Biochemist: The target is PRTRC system protein C from Lentisphaerota, possibly a single domain of it. Its site combines a largely hydrophobic helical patch with neighboring strands and an acidic loop. The binder is an antibody Fv, numbered sequentially along each chain.

Target: MSSENTNTPAKRTFRFNGMVLDDPDPNMTPEKVLEFYTPLHAELNNSVIKGPSIGADGTKTYKIEVKIGDNN

Starting design: VH: QVQLVQSGAEVKKPGASVKVSCKAFGYTSTNYFIHWVRQAPGQGLEWVGWIIPAIDYARYAQKFQGRVTMTRDTSISTAYMELSRLRSDDTAVYYCARKPVLFLPRPMSWGQGTMVTVSS VL: DIQMTQSPSSVSASVGDRVTIACQASQYIDDLLNWYQQRPGKAPQLLIYAADNLESGVPSRFSGSGSGTDFTLTINSLQPEDFATYYCQQLISAPYTFGGGTKLEIK

A model of the two together, with the target as the first chain:
Amino acid sequence: MSSENTNTPAKRTFRFNGMVLDDPDPNMTPEKVLEFYTPLHAELNNSVIKGPSIGADGTKTYKIEVKIGDNN
Amino acid sequence: QVQLVQSGAEVKKPGASVKVSCKAFGYTSTNYFIHWVRQAPGQGLEWVGWIIPAIDYARYAQKFQGRVTMTRDTSISTAYMELSRLRSDDTAVYYCARKPVLFLPRPMSWGQGTMVTVSS
Amino acid sequence: DIQMTQSPSSVSASVGDRVTIACQASQYIDDLLNWYQQRPGKAPQLLIYAADNLESGVPSRFSGSGSGTDFTLTINSLQPEDFATYYCQQLISAPYTFGGGTKLEIK
């Protein structure tokens, strides 16, 4: 029997250093998701969103990456 | 280690509301989700929603939208779940669970559960 | 909503046995799956997070595997304290649904 999920909007996930960030609201843009988490975790203050990469079933994965600092 | 202590058992009539508390001990402040999960007698686990107490932001399962409200009082390290318009099928043990906002090498903590019985 | 299907719903086993519990998601969940143990009358306890990572303090006889939609919890050399109910939970999207549970009983 085929899956009933063929008409479901593609799921998305957010990752930071391999860790998963829960999606706070599917209506937020990825940039707003990053802004949502910034007050909760200071490492994200100087970060960018990369992606999405697309999984086999259409799932979008966004990676949040800290911009490289000169003294790192 | 963090311990979560929940309020005591409640017996309610249909149509009433219940407010369950979840108090954290063993730290002063960090950014955590408090998840609420329920379990009807002899049944499996059902996710109700979560709150991030630090920013007073909550999300609920669609099934409970409009009947559940999650709040907190950060001055006493306590989260609350209020469920209104109770029905007999809301009879369950209600658990709170603490999960870090980001992955850290820290264990997830659970409250002991609060039995809510709804009977006519 | 993502449905999580556990099998078997119950299993009888003896101390020392190896038991495998399966969990299948109705759609792709990457590796975002937790396993919980619940002893009678107690709150659930996290065993495995992100499909195959042992939570702190969990004995090494527990292991998890899988990604995508098919996941497995394995318990090697069952101990008396392992007789409990086990749940999987997906964490890719709200509502973060659980499987129906697998009751592991002493034979």

How are the variants compared?

Structural biologist: Each effect is computed from a predicted complex, so neither structures nor outcomes are measured. Every design is built on, and ranked against, the best so far, which I call the template.

Biochemist: First comes heavy-chain K99→R + light-chain S93→L. The lysine forms a salt bridge with target D22, and the serine rests against target K11. What happens?

Structural biologist: The pair is computed to be neutral, so the template stays. Arginine keeps the salt bridge and leucine still meets K11, which suggests that both simply take over the existing roles.

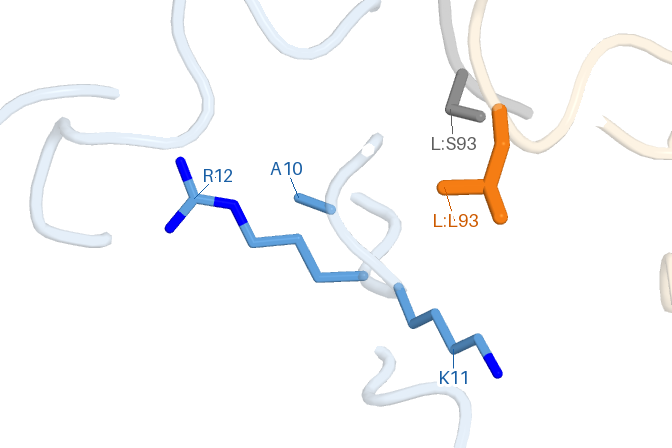
Light-chain S93→L beside target A10, K11 and R12, with the old side chain gray, the new one orange and target residues blue. Throughout, dashed lines are the polar contacts of just the one model drawn; only those that persist from model to model count as bonds in the text.

Biochemist: What about light-chain Y96→F? That tyrosine only grazes target D22 and D23.

Structural biologist: It is computed to be unfavorable, and no reliable pose emerges. The hydroxyl may suit this acidic loop, but such faint contacts don't explain the result.

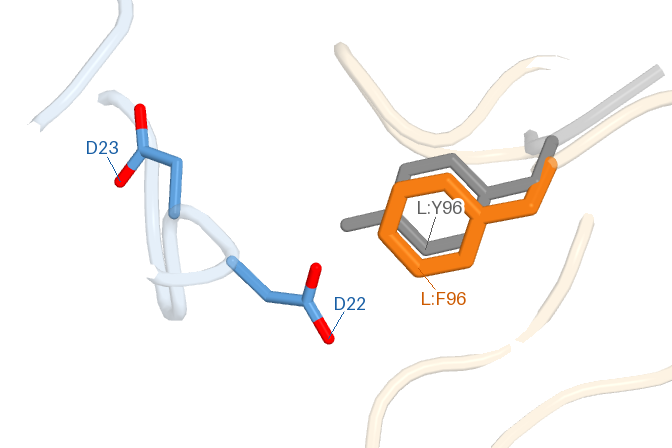
Light-chain Y96→F near target D22 and D23.

Biochemist: Heavy-chain F103→N replaces a CDR-H3 ring lying against target M19. How does that fare?

Structural biologist: The prediction is essentially unchanged, and the mutation isn't kept. Asparagine hardly reaches M19, so the ring's contact there seems dispensable.

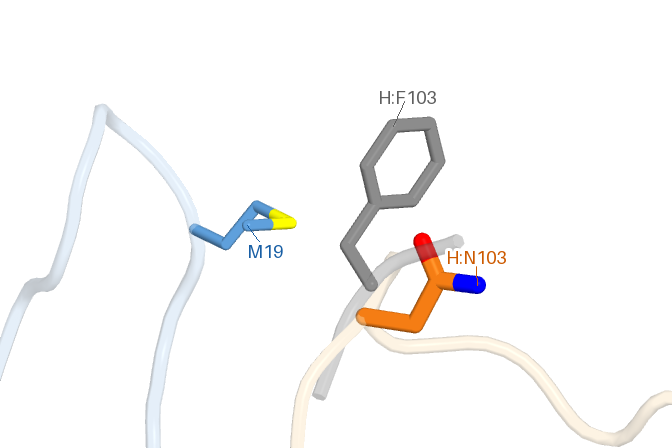
Heavy-chain F103→N beside target M19.

Biochemist: Take heavy-chain L102→K + light-chain D30→G. The leucine sits against target L21 and H41, while the aspartate pairs with target R15.

Structural biologist: Together they are computed to be unfavorable, with a pose too uncertain to read. Putting a charge into fairly hydrophobic surroundings could be costly, though I can't separate that from the glycine's effect.

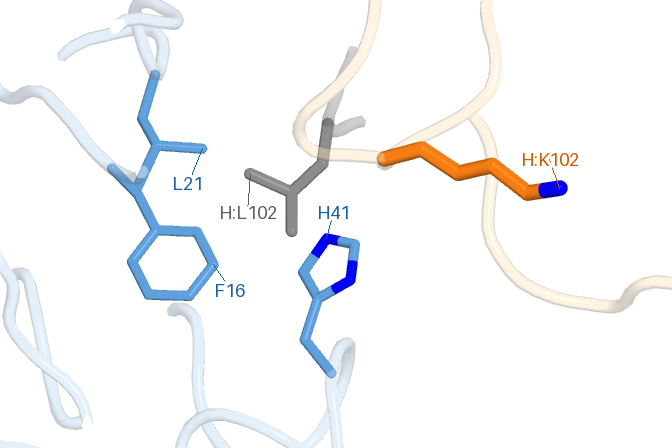
Heavy-chain L102→K among target F16, L21 and H41.

Biochemist: And heavy-chain N31→D + heavy-chain L102→F + light-chain Y96→F? The asparagine touches target L40 and hydrogen-bonds to its backbone. The leucine meets target L21 and H41, and the tyrosine skims the acidic loop.

Structural biologist: This design is computed to be unfavorable, and its contacts can't be assigned. Light-chain Y96→F is already detrimental alone, so the result says little about either heavy-chain mutation.

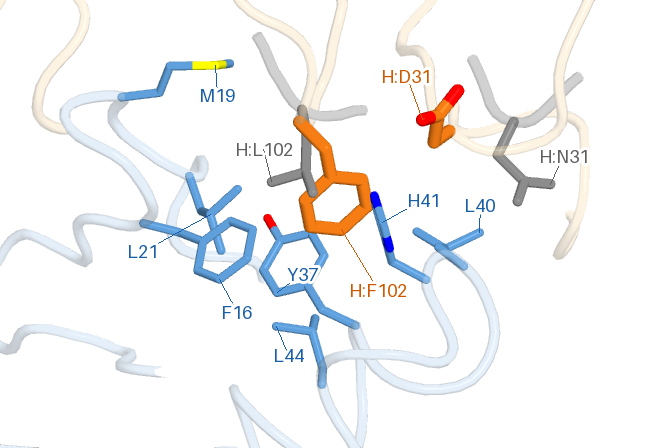
Heavy-chain L102→F + N31→D with target F16, L21, Y37, L40, H41 and L44.

Biochemist: Heavy-chain I52→V shortens a CDR-H2 side chain that touches helical target residues F36 and L40. Does it matter?

Structural biologist: It comes out neutral, and isoleucine stays. Valine retains only the L40 contact, but heavy-chain W50 picks up target F36 and heavy-chain I55 reaches target P39. Heavy-chain R59 trades packing against target P24 for a salt bridge with D25. These adjustments may offset the missing methyl group.

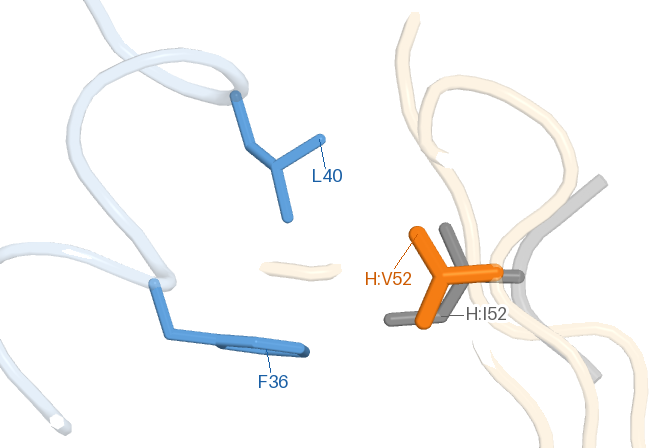
Heavy-chain I52→V beside target F36 and L40.

Biochemist: Next is heavy-chain R59→K + light-chain I92→Q. The arginine hydrogen-bonds to the target backbone at D23 and P24 and leans on that proline. The isoleucine contacts target T13.

Structural biologist: The computed effect is unfavorable, without a dependable pose. Lysine keeps the charge but may not span two backbone groups as arginine can, and glutamine is more polar than isoleucine. Either could be responsible.

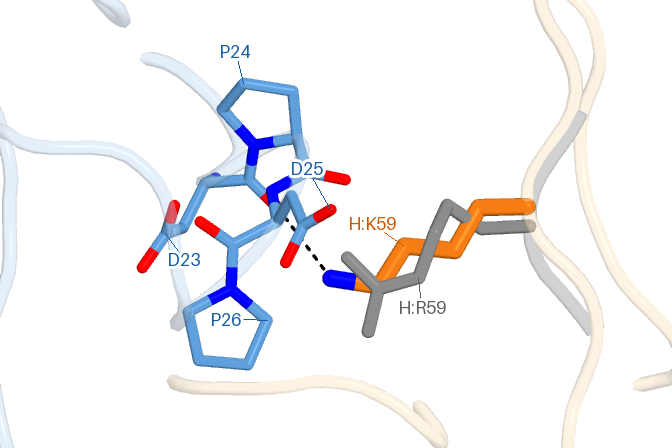
Heavy-chain R59→K along target D23, P24, D25 and P26.

Biochemist: What of heavy-chain N31→P + Y57→G? The asparagine bonds to the backbone of target L40. The tyrosine bonds to that of target P24, with its ring against P24 and F36.

Structural biologist: That combination is computed to be unfavorable, and the binder's placement is uncertain. Proline cannot donate a hydrogen bond and glycine has no side chain, so lost contacts are a plausible cause, as are altered loop shapes.

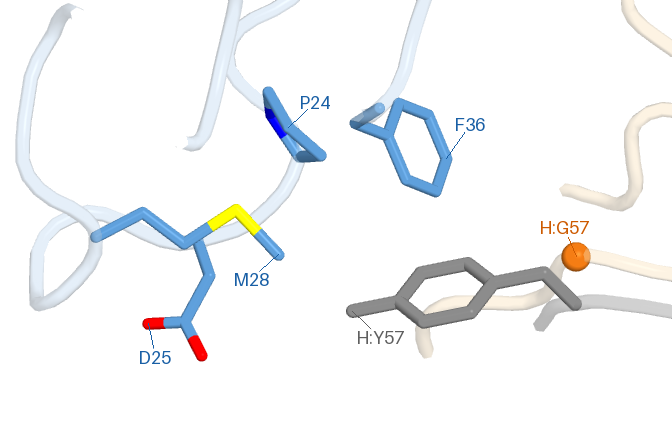
Heavy-chain Y57→G near target P24, D25, M28 and F36.

Biochemist: Now heavy-chain F103→G + light-chain S93→Y, where the old residues touch target M19 and K11, respectively.

Structural biologist: This pair is computed to be favorable and becomes the template. The tyrosine keeps the K11 contact and adds a hydrogen bond to the backbone of target R12. Glycine only brushes target M19 and V20, while heavy-chain L102 now lies against M19. Heavy-chain Y57 loses its bond to target P24, and heavy-chain R59 its packing there. The new bond or a more flexible CDR-H3 might explain the gain, but neither mutation is isolated.

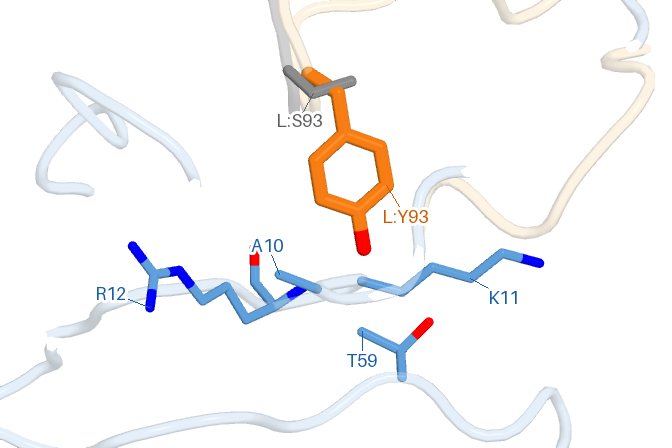
Light-chain S93→Y with target A10, K11, R12 and T59.

Biochemist: On that template, consider heavy-chain W50→L + Y57→F + L102→D. The tryptophan touches target P24, the tyrosine F36, and the leucine F16, M19, L21 and H41.

Structural biologist: It is computed to be strongly unfavorable, with no trustworthy pose. I suspect the cost of stripping water from a carboxylate among mostly nonpolar residues, although the two CDR-H2 mutations may contribute.

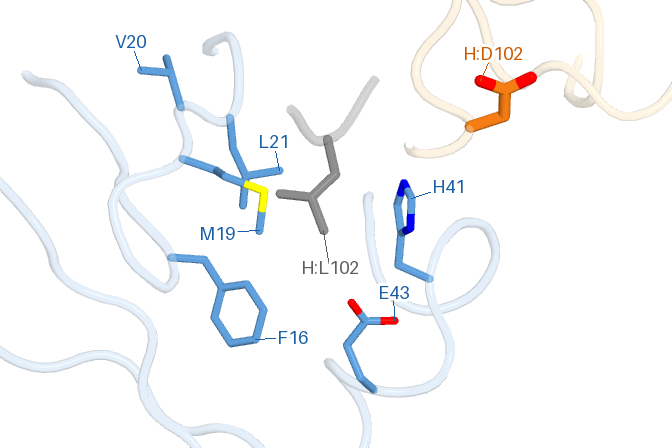
Heavy-chain L102→D, overlaid on the template's pose, with target F16, M19, V20, L21, H41 and E43.

Biochemist: What does heavy-chain L102→F do alone, starting from those same leucine contacts?

Structural biologist: It is computed to be strongly favorable, and it is carried forward. The ring keeps target F16, L21 and H41, gives up M19, and reaches Y37, L40 and L44. It probably fills a hydrophobic hollow between the strands and the helical patch more completely than leucine does. Nearby, heavy-chain W50 gains a hydrogen bond to target D22. Heavy-chain Y57 recovers its bond and packing at target P24, while heavy-chain R59 loses its bond there.

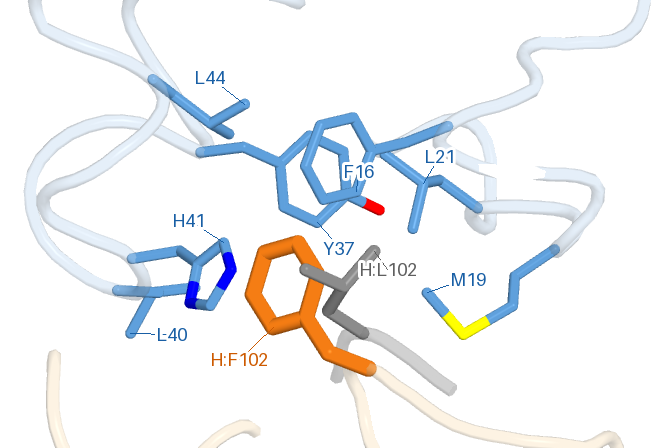
Heavy-chain L102→F among target F16, M19, L21, Y37, L40, H41 and L44.

Biochemist: Then comes heavy-chain I55→P + Y57→F. The isoleucine covers target F36 and L40, and the tyrosine touches target P24 and F36 while bonding to the P24 backbone.

Structural biologist: The computed effect is large and unfavorable. Proline holds only F36. Phenylalanine preserves the ring contacts but cannot make the hydrogen bond, and heavy-chain W50 loses its bond to target D22. Reduced packing and lost polar contacts may both count.

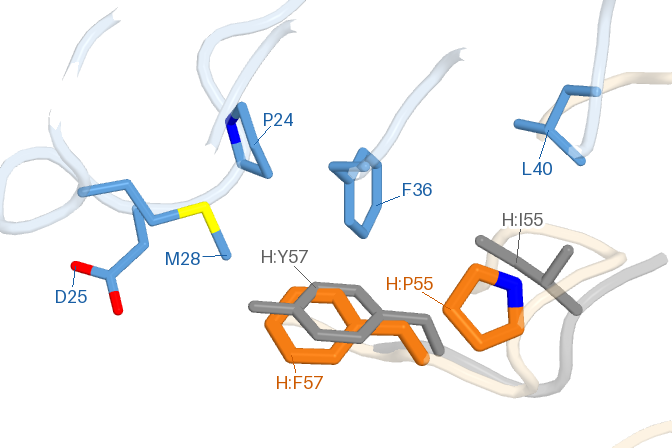
Heavy-chain I55→P + Y57→F with target P24, D25, M28, F36 and L40.

Biochemist: How about heavy-chain V101→E + light-chain Y28→N? The valine meets target Y37. The tyrosine lies against target D57 and hydrogen-bonds to it through its own backbone.

Structural biologist: These are computed to be markedly unfavorable. Glutamate leaves Y37 and merely skims target H41, while asparagine finds no lasting contact. Heavy-chain F102 loses target L44, although heavy-chain R59 regains its bond to target P24. A charge beside the hydrophobic hollow is probably unwelcome, but the missing light-chain ring could matter too.

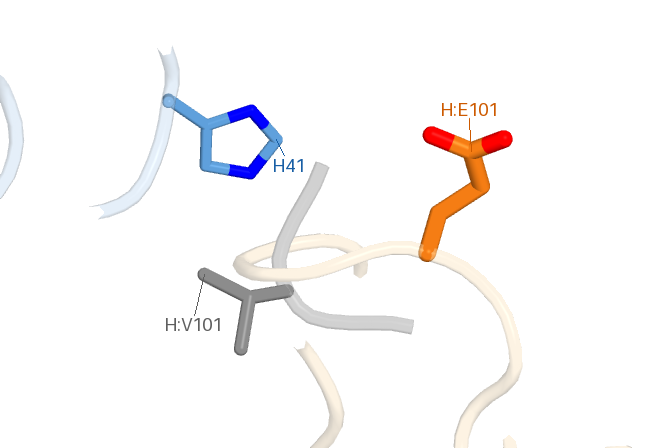
Heavy-chain V101→E near target H41, with the old binder overlaid on the new pose.

Biochemist: Light-chain D30→L changes the aspartate that forms a salt bridge with target R15. What follows?

Structural biologist: There is no appreciable computed change, so the template stands. Leucine makes glancing contact with target T13, R15 and V20, and the bond from heavy-chain W50 to target D22 disappears. The salt bridge seems expendable, perhaps because light-chain D31 also pairs with R15.

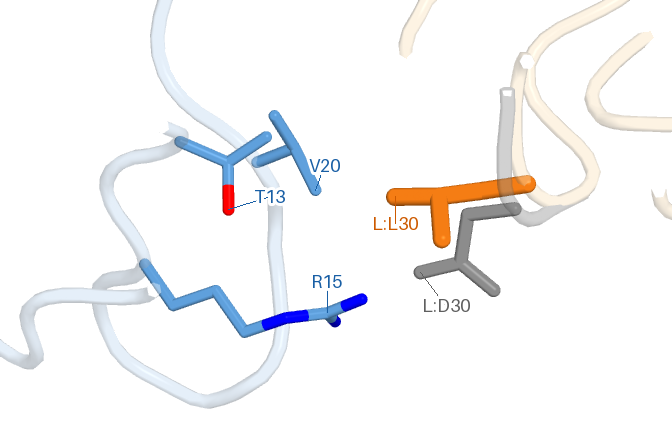
Light-chain D30→L beside target T13, R15 and V20.

Biochemist: And heavy-chain Y57→F + light-chain L32→N? The tyrosine has its bond to target P24 and its ring against P24 and F36. The leucine rests on target V20.

Structural biologist: That pair is computed to be unfavorable. The ring contacts again survive without the hydrogen bond, and asparagine scarcely reaches V20. Every design that removes this hydroxyl ranks lower, which suggests it is useful, but each carries other mutations too.

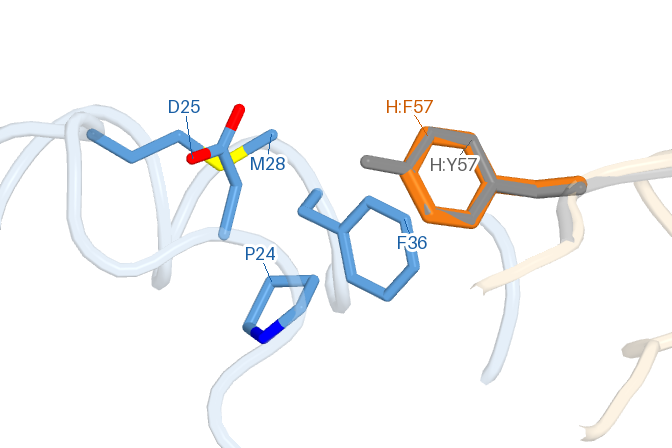
Heavy-chain Y57→F near target P24, D25, M28 and F36.

Biochemist: Consider heavy-chain F33→Y + light-chain D30→L + light-chain Y93→D. The phenylalanine touches target D22, the aspartate pairs with target R15, and the tyrosine lies along target K11 and R12.

Structural biologist: The combination is computed to be favorable, and all three enter the template. Heavy-chain Y33 still touches target D22 and now hydrogen-bonds to its backbone and to target Y37. Heavy-chain W50 also closes against D22. Light-chain L30 meets target T59, while light-chain D93 only grazes target K11. A hydroxyl linking the target's loop and helix is an attractive explanation, especially as the leucine is neutral alone, but its contribution isn't isolated.

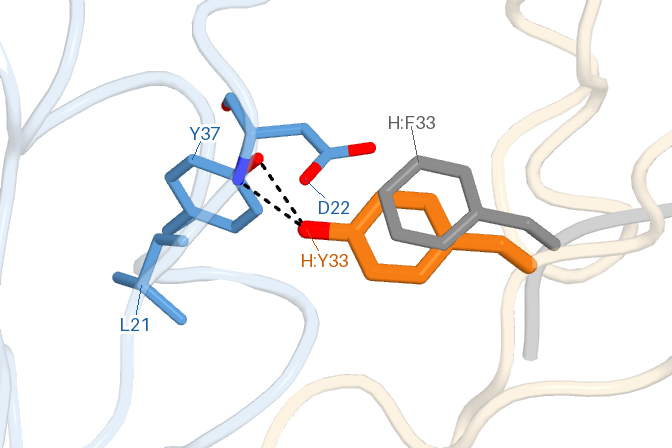
Heavy-chain F33→Y with target L21, D22 and Y37.

Biochemist: Heavy-chain V101→I enlarges the side chain against target Y37. What is the result?

Structural biologist: It is computed to be favorable and is kept. Isoleucine still contacts Y37. Heavy-chain R106 now touches target M19 and bonds to the backbone of V20, while heavy-chain K99 loses its salt bridge with target D22. The extra bulk may seat CDR-H3 better, though the residue's own contacts don't establish that.

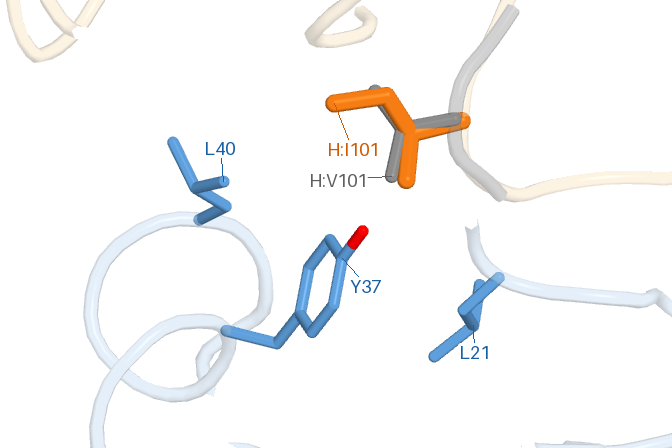
Heavy-chain V101→I beside target L21, Y37 and L40.

Biochemist: Which design ranks highest overall?

Structural biologist: That one. It ranks far above the start and has a confidently predicted interface. It carries heavy-chain F33→Y + V101→I + L102→F + F103→G and light-chain D30→L + S93→D.

Final design: VH: QVQLVQSGAEVKKPGASVKVSCKAFGYTSTNYYIHWVRQAPGQGLEWVGWIIPAIDYARYAQKFQGRVTMTRDTSISTAYMELSRLRSDDTAVYYCARKPIFGLPRPMSWGQGTMVTVSS VL: DIQMTQSPSSVSASVGDRVTIACQASQYILDLLNWYQQRPGKAPQLLIYAADNLESGVPSRFSGSGSGTDFTLTINSLQPEDFATYYCQQLIDAPYTFGGGTKLEIK

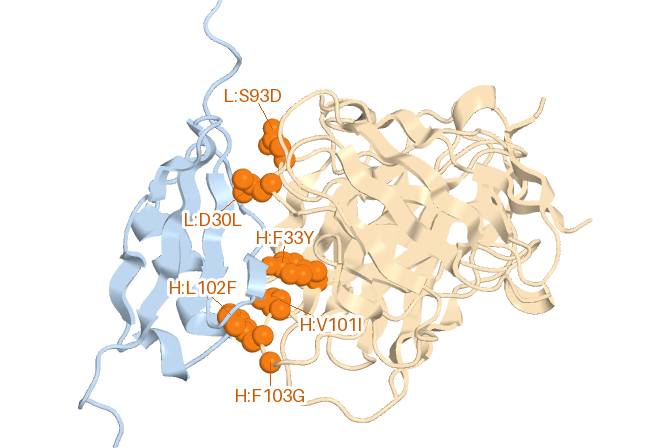
The whole final complex, with the target pale blue, the binder pale orange and side chains that differ from the start as orange spheres.

Biochemist: So what does this target want from a binder?

Structural biologist: The predictions favor hydrophobic bulk in CDR-H3, with phenylalanine at heavy-chain 102 between the target's strands and helical patch, and isoleucine at heavy-chain 101 against target Y37. Single mutations support both, as well as tyrosine over phenylalanine at light-chain 96.

Combined mutations point less directly to hydrogen bonds with the acidic loop's backbone, from tyrosines at heavy-chain 33 and 57 and arginine at heavy-chain 59. They also favor keeping heavy-chain I55 over target F36 and L40, and the packing of light-chain Y28, L32 and I92. Heavy-chain 103 and light-chain 30 and 93 accept quite different side chains.

The designs to avoid, on these predictions, put a charge at heavy-chain 102 or an acid at heavy-chain 101, or strip the hydroxyls facing the acidic loop.